Mutating a minibinder against an Escherichia coli fimbrial protein

The target is a fimbrial protein from Escherichia coli.

Target sequence: MLSKLVKSSIAIFYIYVATTSAQENLIFRGNLVIPNCTINDNRPVEVNWDNVEIQTLGSVSNPSHRKDLDISINCPYSIGTPKLTVTATNQTTMDKQGISTSKSDEGLFVYLSAGTVNGWLKYNEEQNILKTNIKNGNVLRLYAFLGYSKKMSDLTPGSFSAGAALTLRYE

Starting binder sequence: SSIDMEGYTEEEIEIIEDLEILFDDLAELLEKRADAEDPEERKFLSTMIEYTLDFIADVMTMLAEEIEARR

Predicted starting complex, target first:
């Protein structure tokens, strides 16, 4: 009994001694961060289609009324890949996600694109965009479209609105 | 390779890399449209081809401006 306890204690002591032989006594710590880009000096960006004649709208299959959006940005850090998050109330409309409008019950949606073939922007998740979506380091180029997901006859005249939040960062 | 890019800055190389992506995307769209039989799908693919060509043109302009700016 006693000899088994002593042998076990010696083995534990050797392991402990070996693990304590290289101690640092001066420690430095910090936290590096990459800030988000500022979008339009923290002011809203407005996109206005003005008057849109209902019969000129494209369906969800072929959205219409393209707006080229040149959005002012300030990116204090711009090394690596630009990553965009679009936060919006959205719905899947067939094979793409649409930003819900005040007329989404009638089938009216906004479709946002970074202009790549692999499709329309997804919402509420971060995704890579091309470096060339950012012009001269200070302009974010996006594309906005209108489309209807139901019948054209379901759309009623009147104003519509939608909203989204943009977050852009490099990583 | 960087040798094939001799005489381009790092910024110009990044733009060229984006162009390669866009041309690959264009080729994929053209192939998909050639295979598509549904008229609505073909119309959608034609729209995407047009937008991709517009983007390529814009990026080619960015490259030309970048090259000129380093003089």
């Amino acid at each position: 009994m006693l000899s088994k306890l002593v042998k076990s204690s010696i083995a534990i002591f050797y392991i402990y001694v070996a693990t304590t032989s290289a101690q640092e006594n001066l420690i430095f710590r910090g936290n590096l961060v990459i800030p988000n880009c500022t979008i339009n000096d923290n002011r809203p960006v407005e996109v206005n289609w003005d008057n849109v004649e209902i019969q000129t709208l494209g369906s969800v299959s072929n959205p219409s009324h393209r707006k080229d959006l040149d959005i002012s940005i300030n990116c204090p850090y711009s090394i690596g890949t630009p990553k965009l998050t679009v936060t919006a109330t959205n719905q899947t409309t067939m094979d793409k996600q649409g930003i819900s409008t005040s007329k989404s019950d009638e089938g009216l949606f906004v479709y946002l694109s970074a202009g790549t073939v692999n499709g329309w922007l997804k919402y509420n998740e971060e995704q890579n965009i091309l470096k060339t979506n950012i012009k001269n380091g200070n302009v974010l180029r996006l594309y906005a479209f209108l489309g209807y997901s139901k019948k054209m006859s379901d759309l009623t005249p009147g104003s519509f609105s939608a909203g989204a939040a943009l977050t852009l960062r490099y990583e | 390779s960087s040798i094939d890019m001799e005489g381009y800055t790092e910024e110009e190389i990044e733009i060229i890399e984006d162009l390669e992506i866009l041309f690959d995307d264009l080729a994929e769209l053209l192939e998909k449209r050639a295979d598509a039989e549904d008229p609505e799908e073909r119309k959608f693919l034609s729209t995407m081809i047009e937008y991709t060509l517009d983007f390529i043109a814009d990026v080619m302009t960015m490259l030309a401006e970048e090259i000129e700016a380093r003089r």

Every structure here is a computer model, and every binding outcome is a prediction drawn from those models rather than a measurement.

1. Is the D25E/M48E/M62F mutant a stronger binder than the starting design? No, it is predicted to be far weaker. In the starting binder, D25 rests against target V117, M48 grazes the same loop, and M62 lies on target T132 and K135. The mutant cannot be placed reliably, so its contacts are unknown. A new charge near a largely nonpolar patch, or a rigid ring replacing flexible methionine, could be responsible.

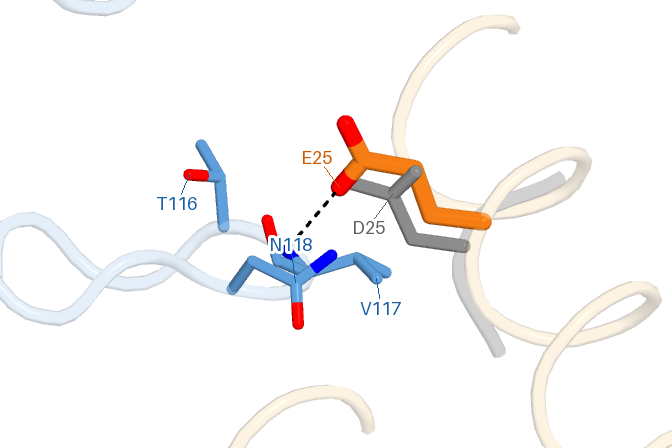
Binder mutation D25E beside target T116, V117 and N118, with the old side chain gray, the new one orange and target residues blue. The close-ups each come from a single predicted structure, whose polar contacts are dashed; some don't hold up in repeat predictions, and the text doesn't count them.

2. Does E31R/E37K/T47M improve, impair or maintain binding? It likely maintains it, and the starting design remains the running best. Binder positions 31 and 37 make no lasting contact before or after their charge reversals. On the binder's second helix, T47M trades a hydrogen bond to target N62 for packing on target F145, perhaps an even exchange.

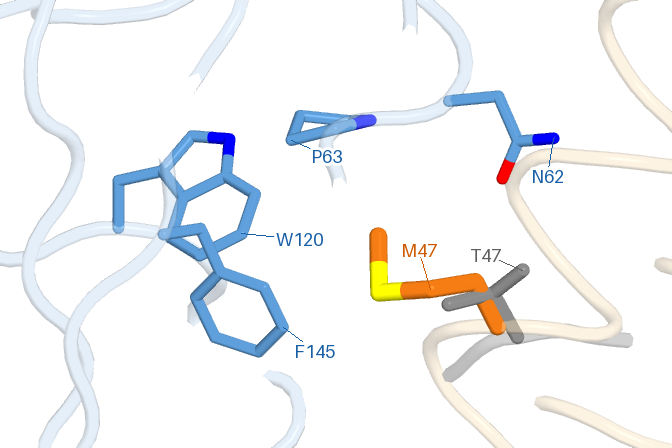
Binder mutation T47M with target N62, P63, W120 and F145.

3. Would D18E/D54V make the binder better? Probably not; it looks worse. Binder E18 keeps the hydrogen bonds that D18 makes to target K131 and T132, but V54 only touches target R66, where D54 forms a salt bridge. Binder I21 and Y51 also lose packing. The missing charge pair is a plausible cause, though the longer E18 may contribute.

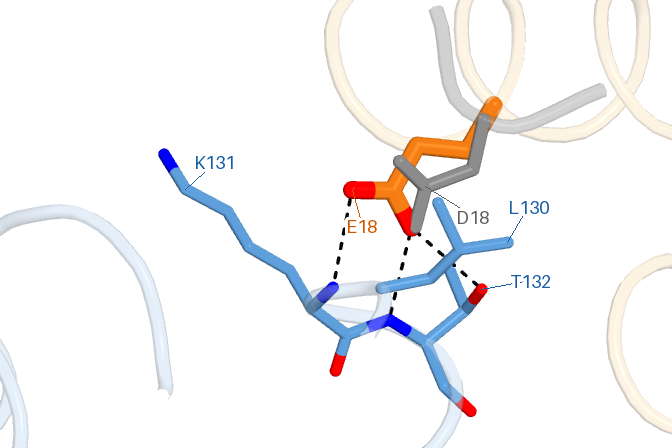
Binder mutation D18E with target L130, K131 and T132.

4. If you tried I21V/D25I/D54W, what would you anticipate? A predicted decline. The mutations shorten the binder side chain touching target L130, put a branched one beside target V117, and remove the acid that pairs with target R66. No dependable complex emerges, so the cause stays uncertain.

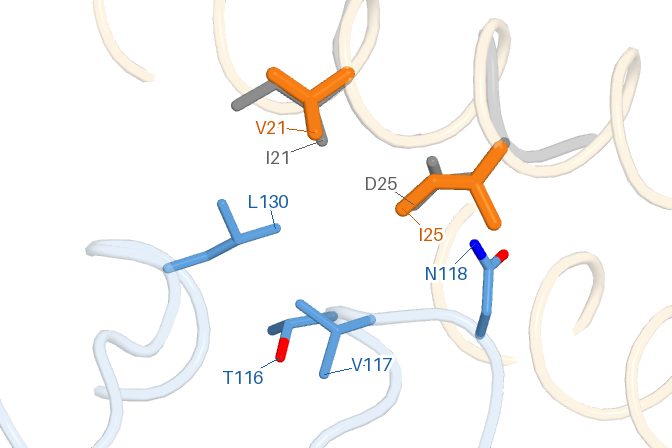
Binder mutations D25I and I21V with target T116, V117, N118 and L130.

5. True or false: Y51V/F55R would boost the binder's affinity. True, predicted affinity rises greatly, and this mutant becomes the running best. Binder F55 only packs against target G115 and L130, whereas R55 hydrogen-bonds to the target's N133 and the backbone of A114 and G115, and lies against Y143. Binder V51 keeps the contact with target R66 and swaps F145 for Y143, while binder T47 now reaches F145. Arginine probably suits the exposed backbone oxygens, and valine may make room, but neither is tested alone.

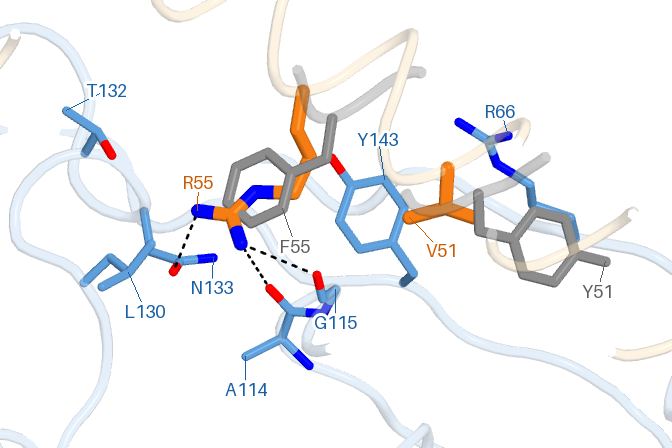
Binder mutations F55R and Y51V with target R66, A114, G115, N133 and Y143.

6. How does E28F/F44I/T47W fare against the running best? Far worse, by prediction. Binder F28 touches target V117 just as E28 does. Binder I44 shifts to target S61, giving up the hold F44 has on N62, P63 and W120, while binder W47 spreads over P63, W120 and F145. The broad new tryptophan contact may be a poor substitute for the ring at 44.

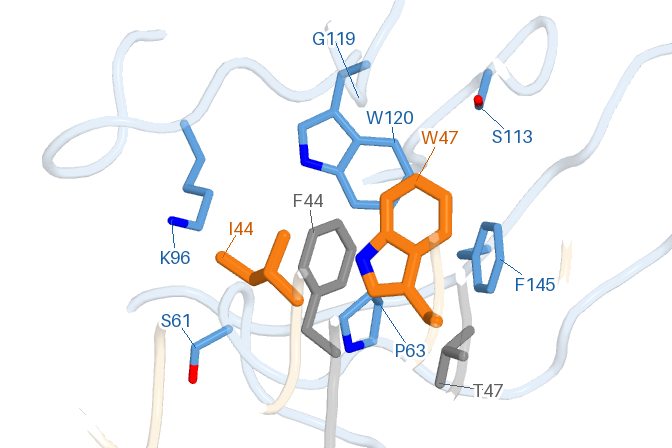
Binder mutations T47W and F44I with target S61, P63, W120 and F145.

7. Is the V59N/M62L mutant a stronger binder? No, it is modelled as much weaker. Binder N59 still meets target T132, but with a polar amide replacing a nonpolar side chain. Binder L62 loses methionine's packing on target T132 and K135 and only brushes N136. Together they probably weaken the nonpolar cover around T132.

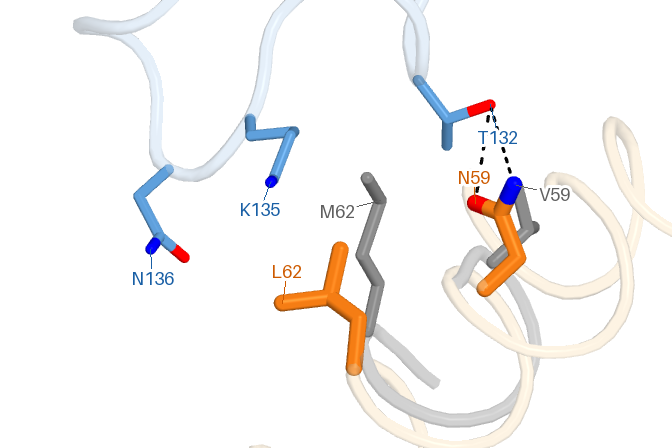
Binder mutations M62L and V59N with target T132, K135 and N136.

8. Does K43H/V51I improve, impair or maintain binding? It likely maintains it, so the running best stands. Binder H43 hydrogen-bonds to target N62, which K43 hardly reaches, and I51 adds target F145 to valine's contacts. These gains may be offset elsewhere, as binder I15 leaves target T132 and binder D58 loses its salt bridge to target R141.

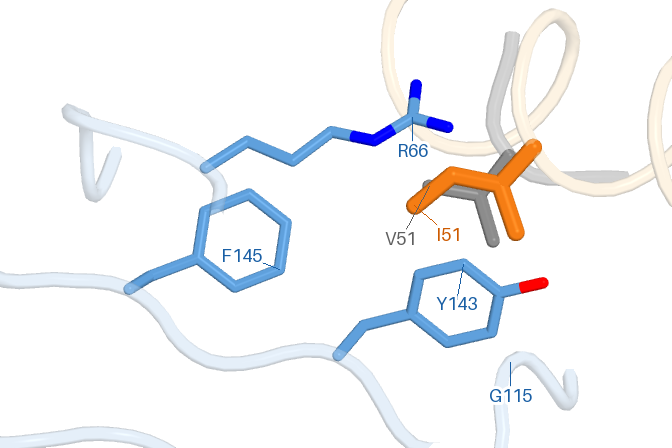
Binder mutation V51I with target R66, G115, Y143 and F145.

9. Would F44Y/V59F make the binder better? Probably not; it looks far worse. Both mutations enlarge binder side chains already in contact, F44 with target N62, P63 and W120, and V59 with target T132. Crowding is a reasonable guess, but the model offers no trustworthy arrangement to check.

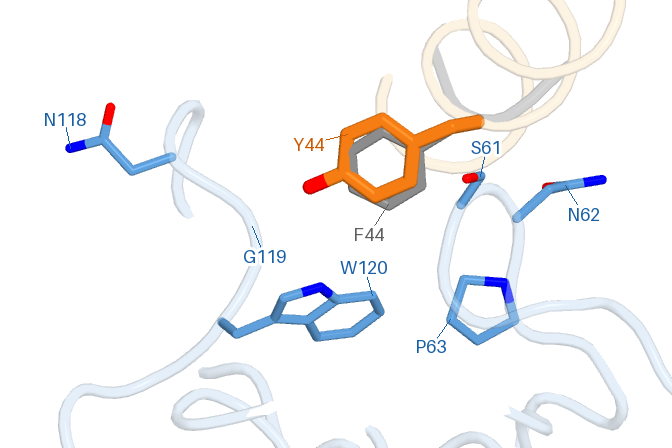
Binder mutation F44Y, laid onto the earlier design's pose, with target N62, P63 and W120.

10. What would you expect from I15Y/K43Y/D54E? Essentially no change in predicted binding, and it is not kept. Binder Y15 takes over the packing on target T132, Y43 gives up only a marginal contact, and E54 preserves the salt bridge to target R66, still near the like charge of target D68. Hydrogen bonds come and go elsewhere with little apparent net effect.

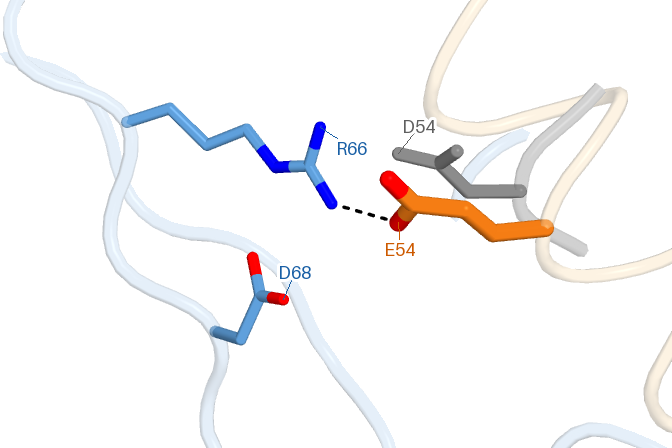
Binder mutation D54E with target R66 and D68.

11. True or false: F44M/D58S would boost affinity. False; computed affinity goes down. Binder M44 keeps target W120 but lets go of N62 and P63, and binder S58 cannot replace the salt bridge to target R141. That bridge also vanishes in mutants 8 and 10 with no overall cost, so the lost ring is the likelier cause.

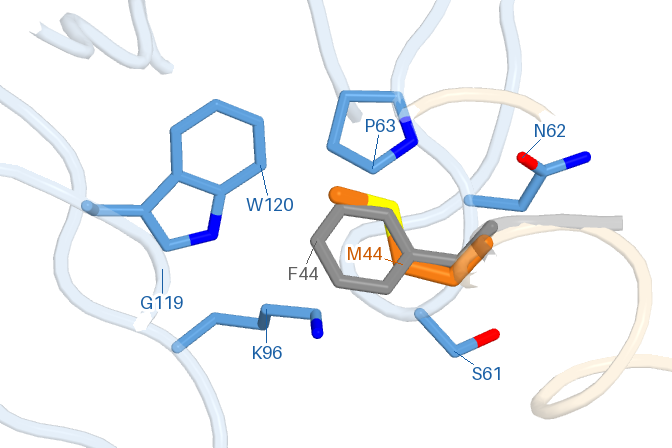
Binder mutation F44M with target N62, P63 and W120.

12. How does E28M/E41R/D54E compare with the running best? It is predicted to fare better and becomes the new running best. Binder E41 has no steady partner, but R41 hydrogen-bonds to target N62 and the backbone of S61. Binder M28 offers target V117 a nonpolar neighbor, E54 keeps the bridge to target R66, and M48 now packs on target F145. Since D54E also appears in the neutral mutant 10, the other two mutations seem likelier sources of the gain.

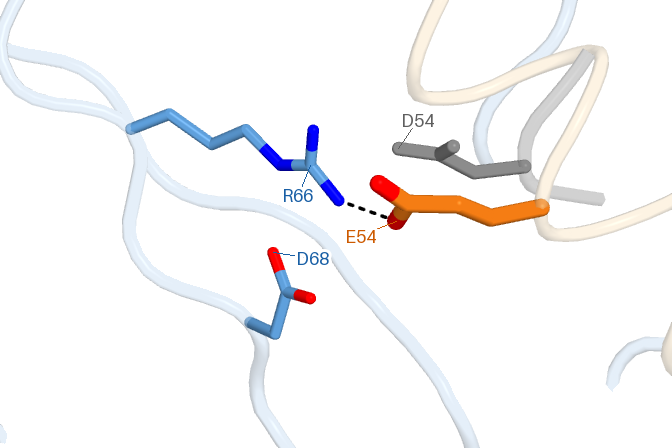
Binder mutation D54E with target R66 and D68.

13. Is the D18L/R41Y mutant a stronger binder? No, it is predicted to be far weaker. Binder L18 still touches target T132 but cannot form aspartate's hydrogen bonds to it and the K131 backbone. Binder Y41 only skims target S61, losing arginine's bonds. The binder shifts position, plausibly because polar anchors at both ends of the interface are gone.

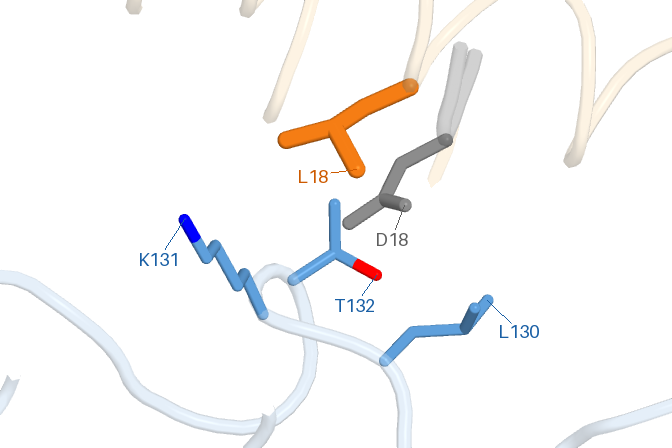
Binder mutation D18L with target L130, K131 and T132.

14. Does R41L/M48L/E54D improve, impair or maintain binding? It likely impairs it. Binder L41 loses the hydrogen bonds to target S61 and N62, and L48 no longer reaches target F145. Binder D54 still pairs with target R66, which points to the leucines as the probable cost.

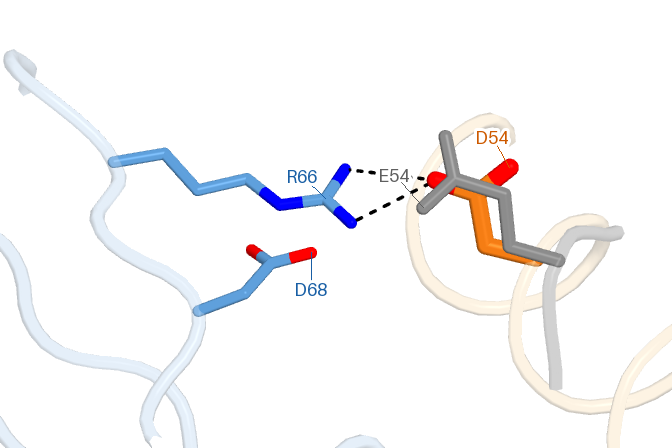
Binder mutation E54D with target R66 and D68.

15. Would D18N/F44S/M62S make the binder better? Probably not; it looks much worse. The mutations remove the binder's charge facing the target's K131–T132 backbone, its ring on target P63 and W120, and its long side chain on target T132 and K135. The complex is too uncertain to show which loss matters most.

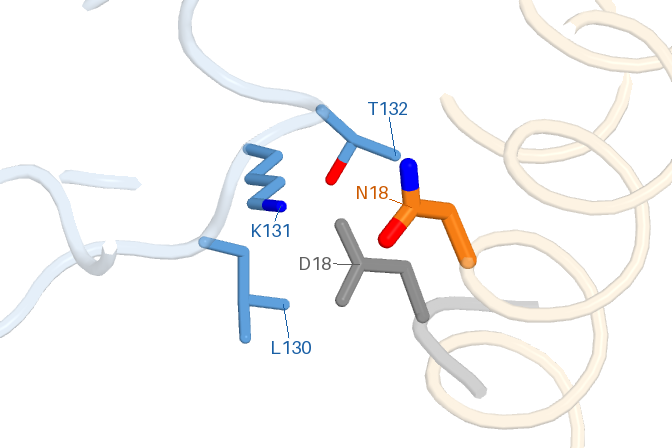
Binder mutation D18N with target L130, K131 and T132.

16. If you tried E12Q/E14Q, what would you anticipate? Essentially no predicted change, leaving the running best in place. Binder position 12 stays clear of the target, and Q14 replaces a salt bridge to target K131 with a hydrogen bond. A neutral polar partner seems sufficient there.

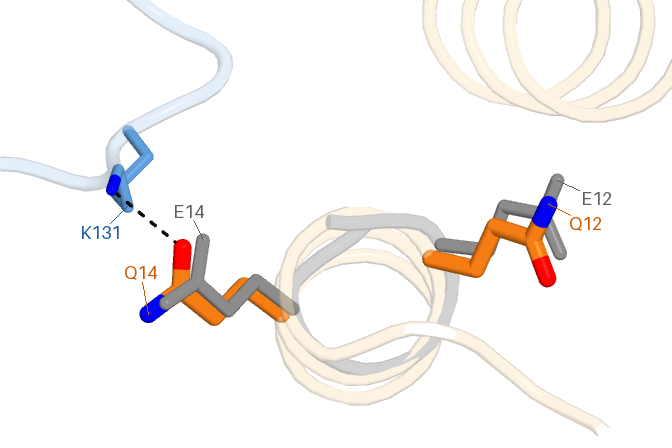
Binder mutations E14Q and E12Q with target K131.

17. True or false: E40H/E54A/D58L would boost affinity. False; predicted affinity falls sharply. Binder H40 drops a faint contact with target N62, and L58 gains packing on target K135, but A54 loses the salt bridge to target R66. The binder shifts, and its R55 loses the bond to target G115. As in mutants 3 and 4, removing the acid at 54 is a likely contributor.

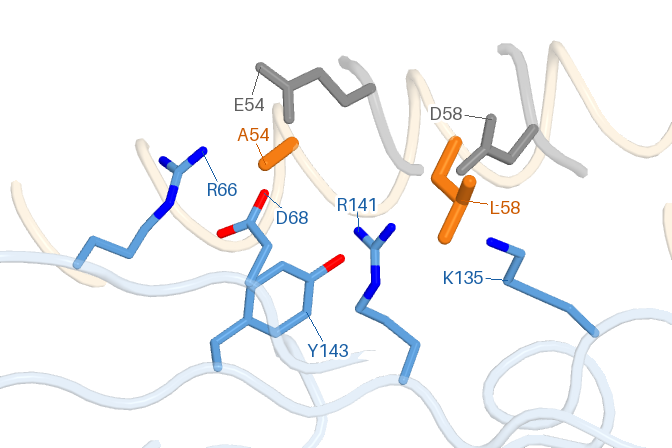
Binder mutations E54A and D58L with target R66, D68, K135, R141 and Y143.

The best design overall is mutant 12, which carries E28M/E41R/Y51V/D54E/F55R. Its interface is modelled with confidence, and it is predicted to bind far better than the start.

Final binder sequence: SSIDMEGYTEEEIEIIEDLEILFDDLAMLLEKRADAEDPERRKFLSTMIEVTLERIADVMTMLAEEIEARR

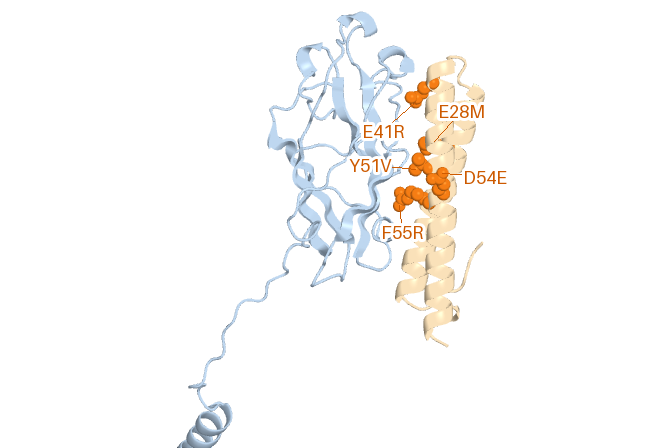
The whole final complex, with the target pale blue, the binder pale orange and side chains that differ from the start as orange spheres.

What does this target want from a binder? Every mutant combines mutations, so single-position preferences are inferences. The predictions favor polar anchors on the binder: aspartate at 18 for the target's K131–T132 backbone, arginine at 41 for target S61 and N62, either acid at 54 for target R66, and arginine at 55 for target A114, G115 and N133, alongside valine or isoleucine at 51.

They also favor well-fitted nonpolar packing, with binder F44 on target P63 and W120, V59 and M62 around target T132, M48 on target F145, and M28 on target V117. Binder positions 12, 14, 15, 31, 37 and 43 appear more forgiving. The predictions argue against swapping the polar anchors for hydrophobic residues, and against replacing F44, V59 or M62, since every mutant that does so fares worse.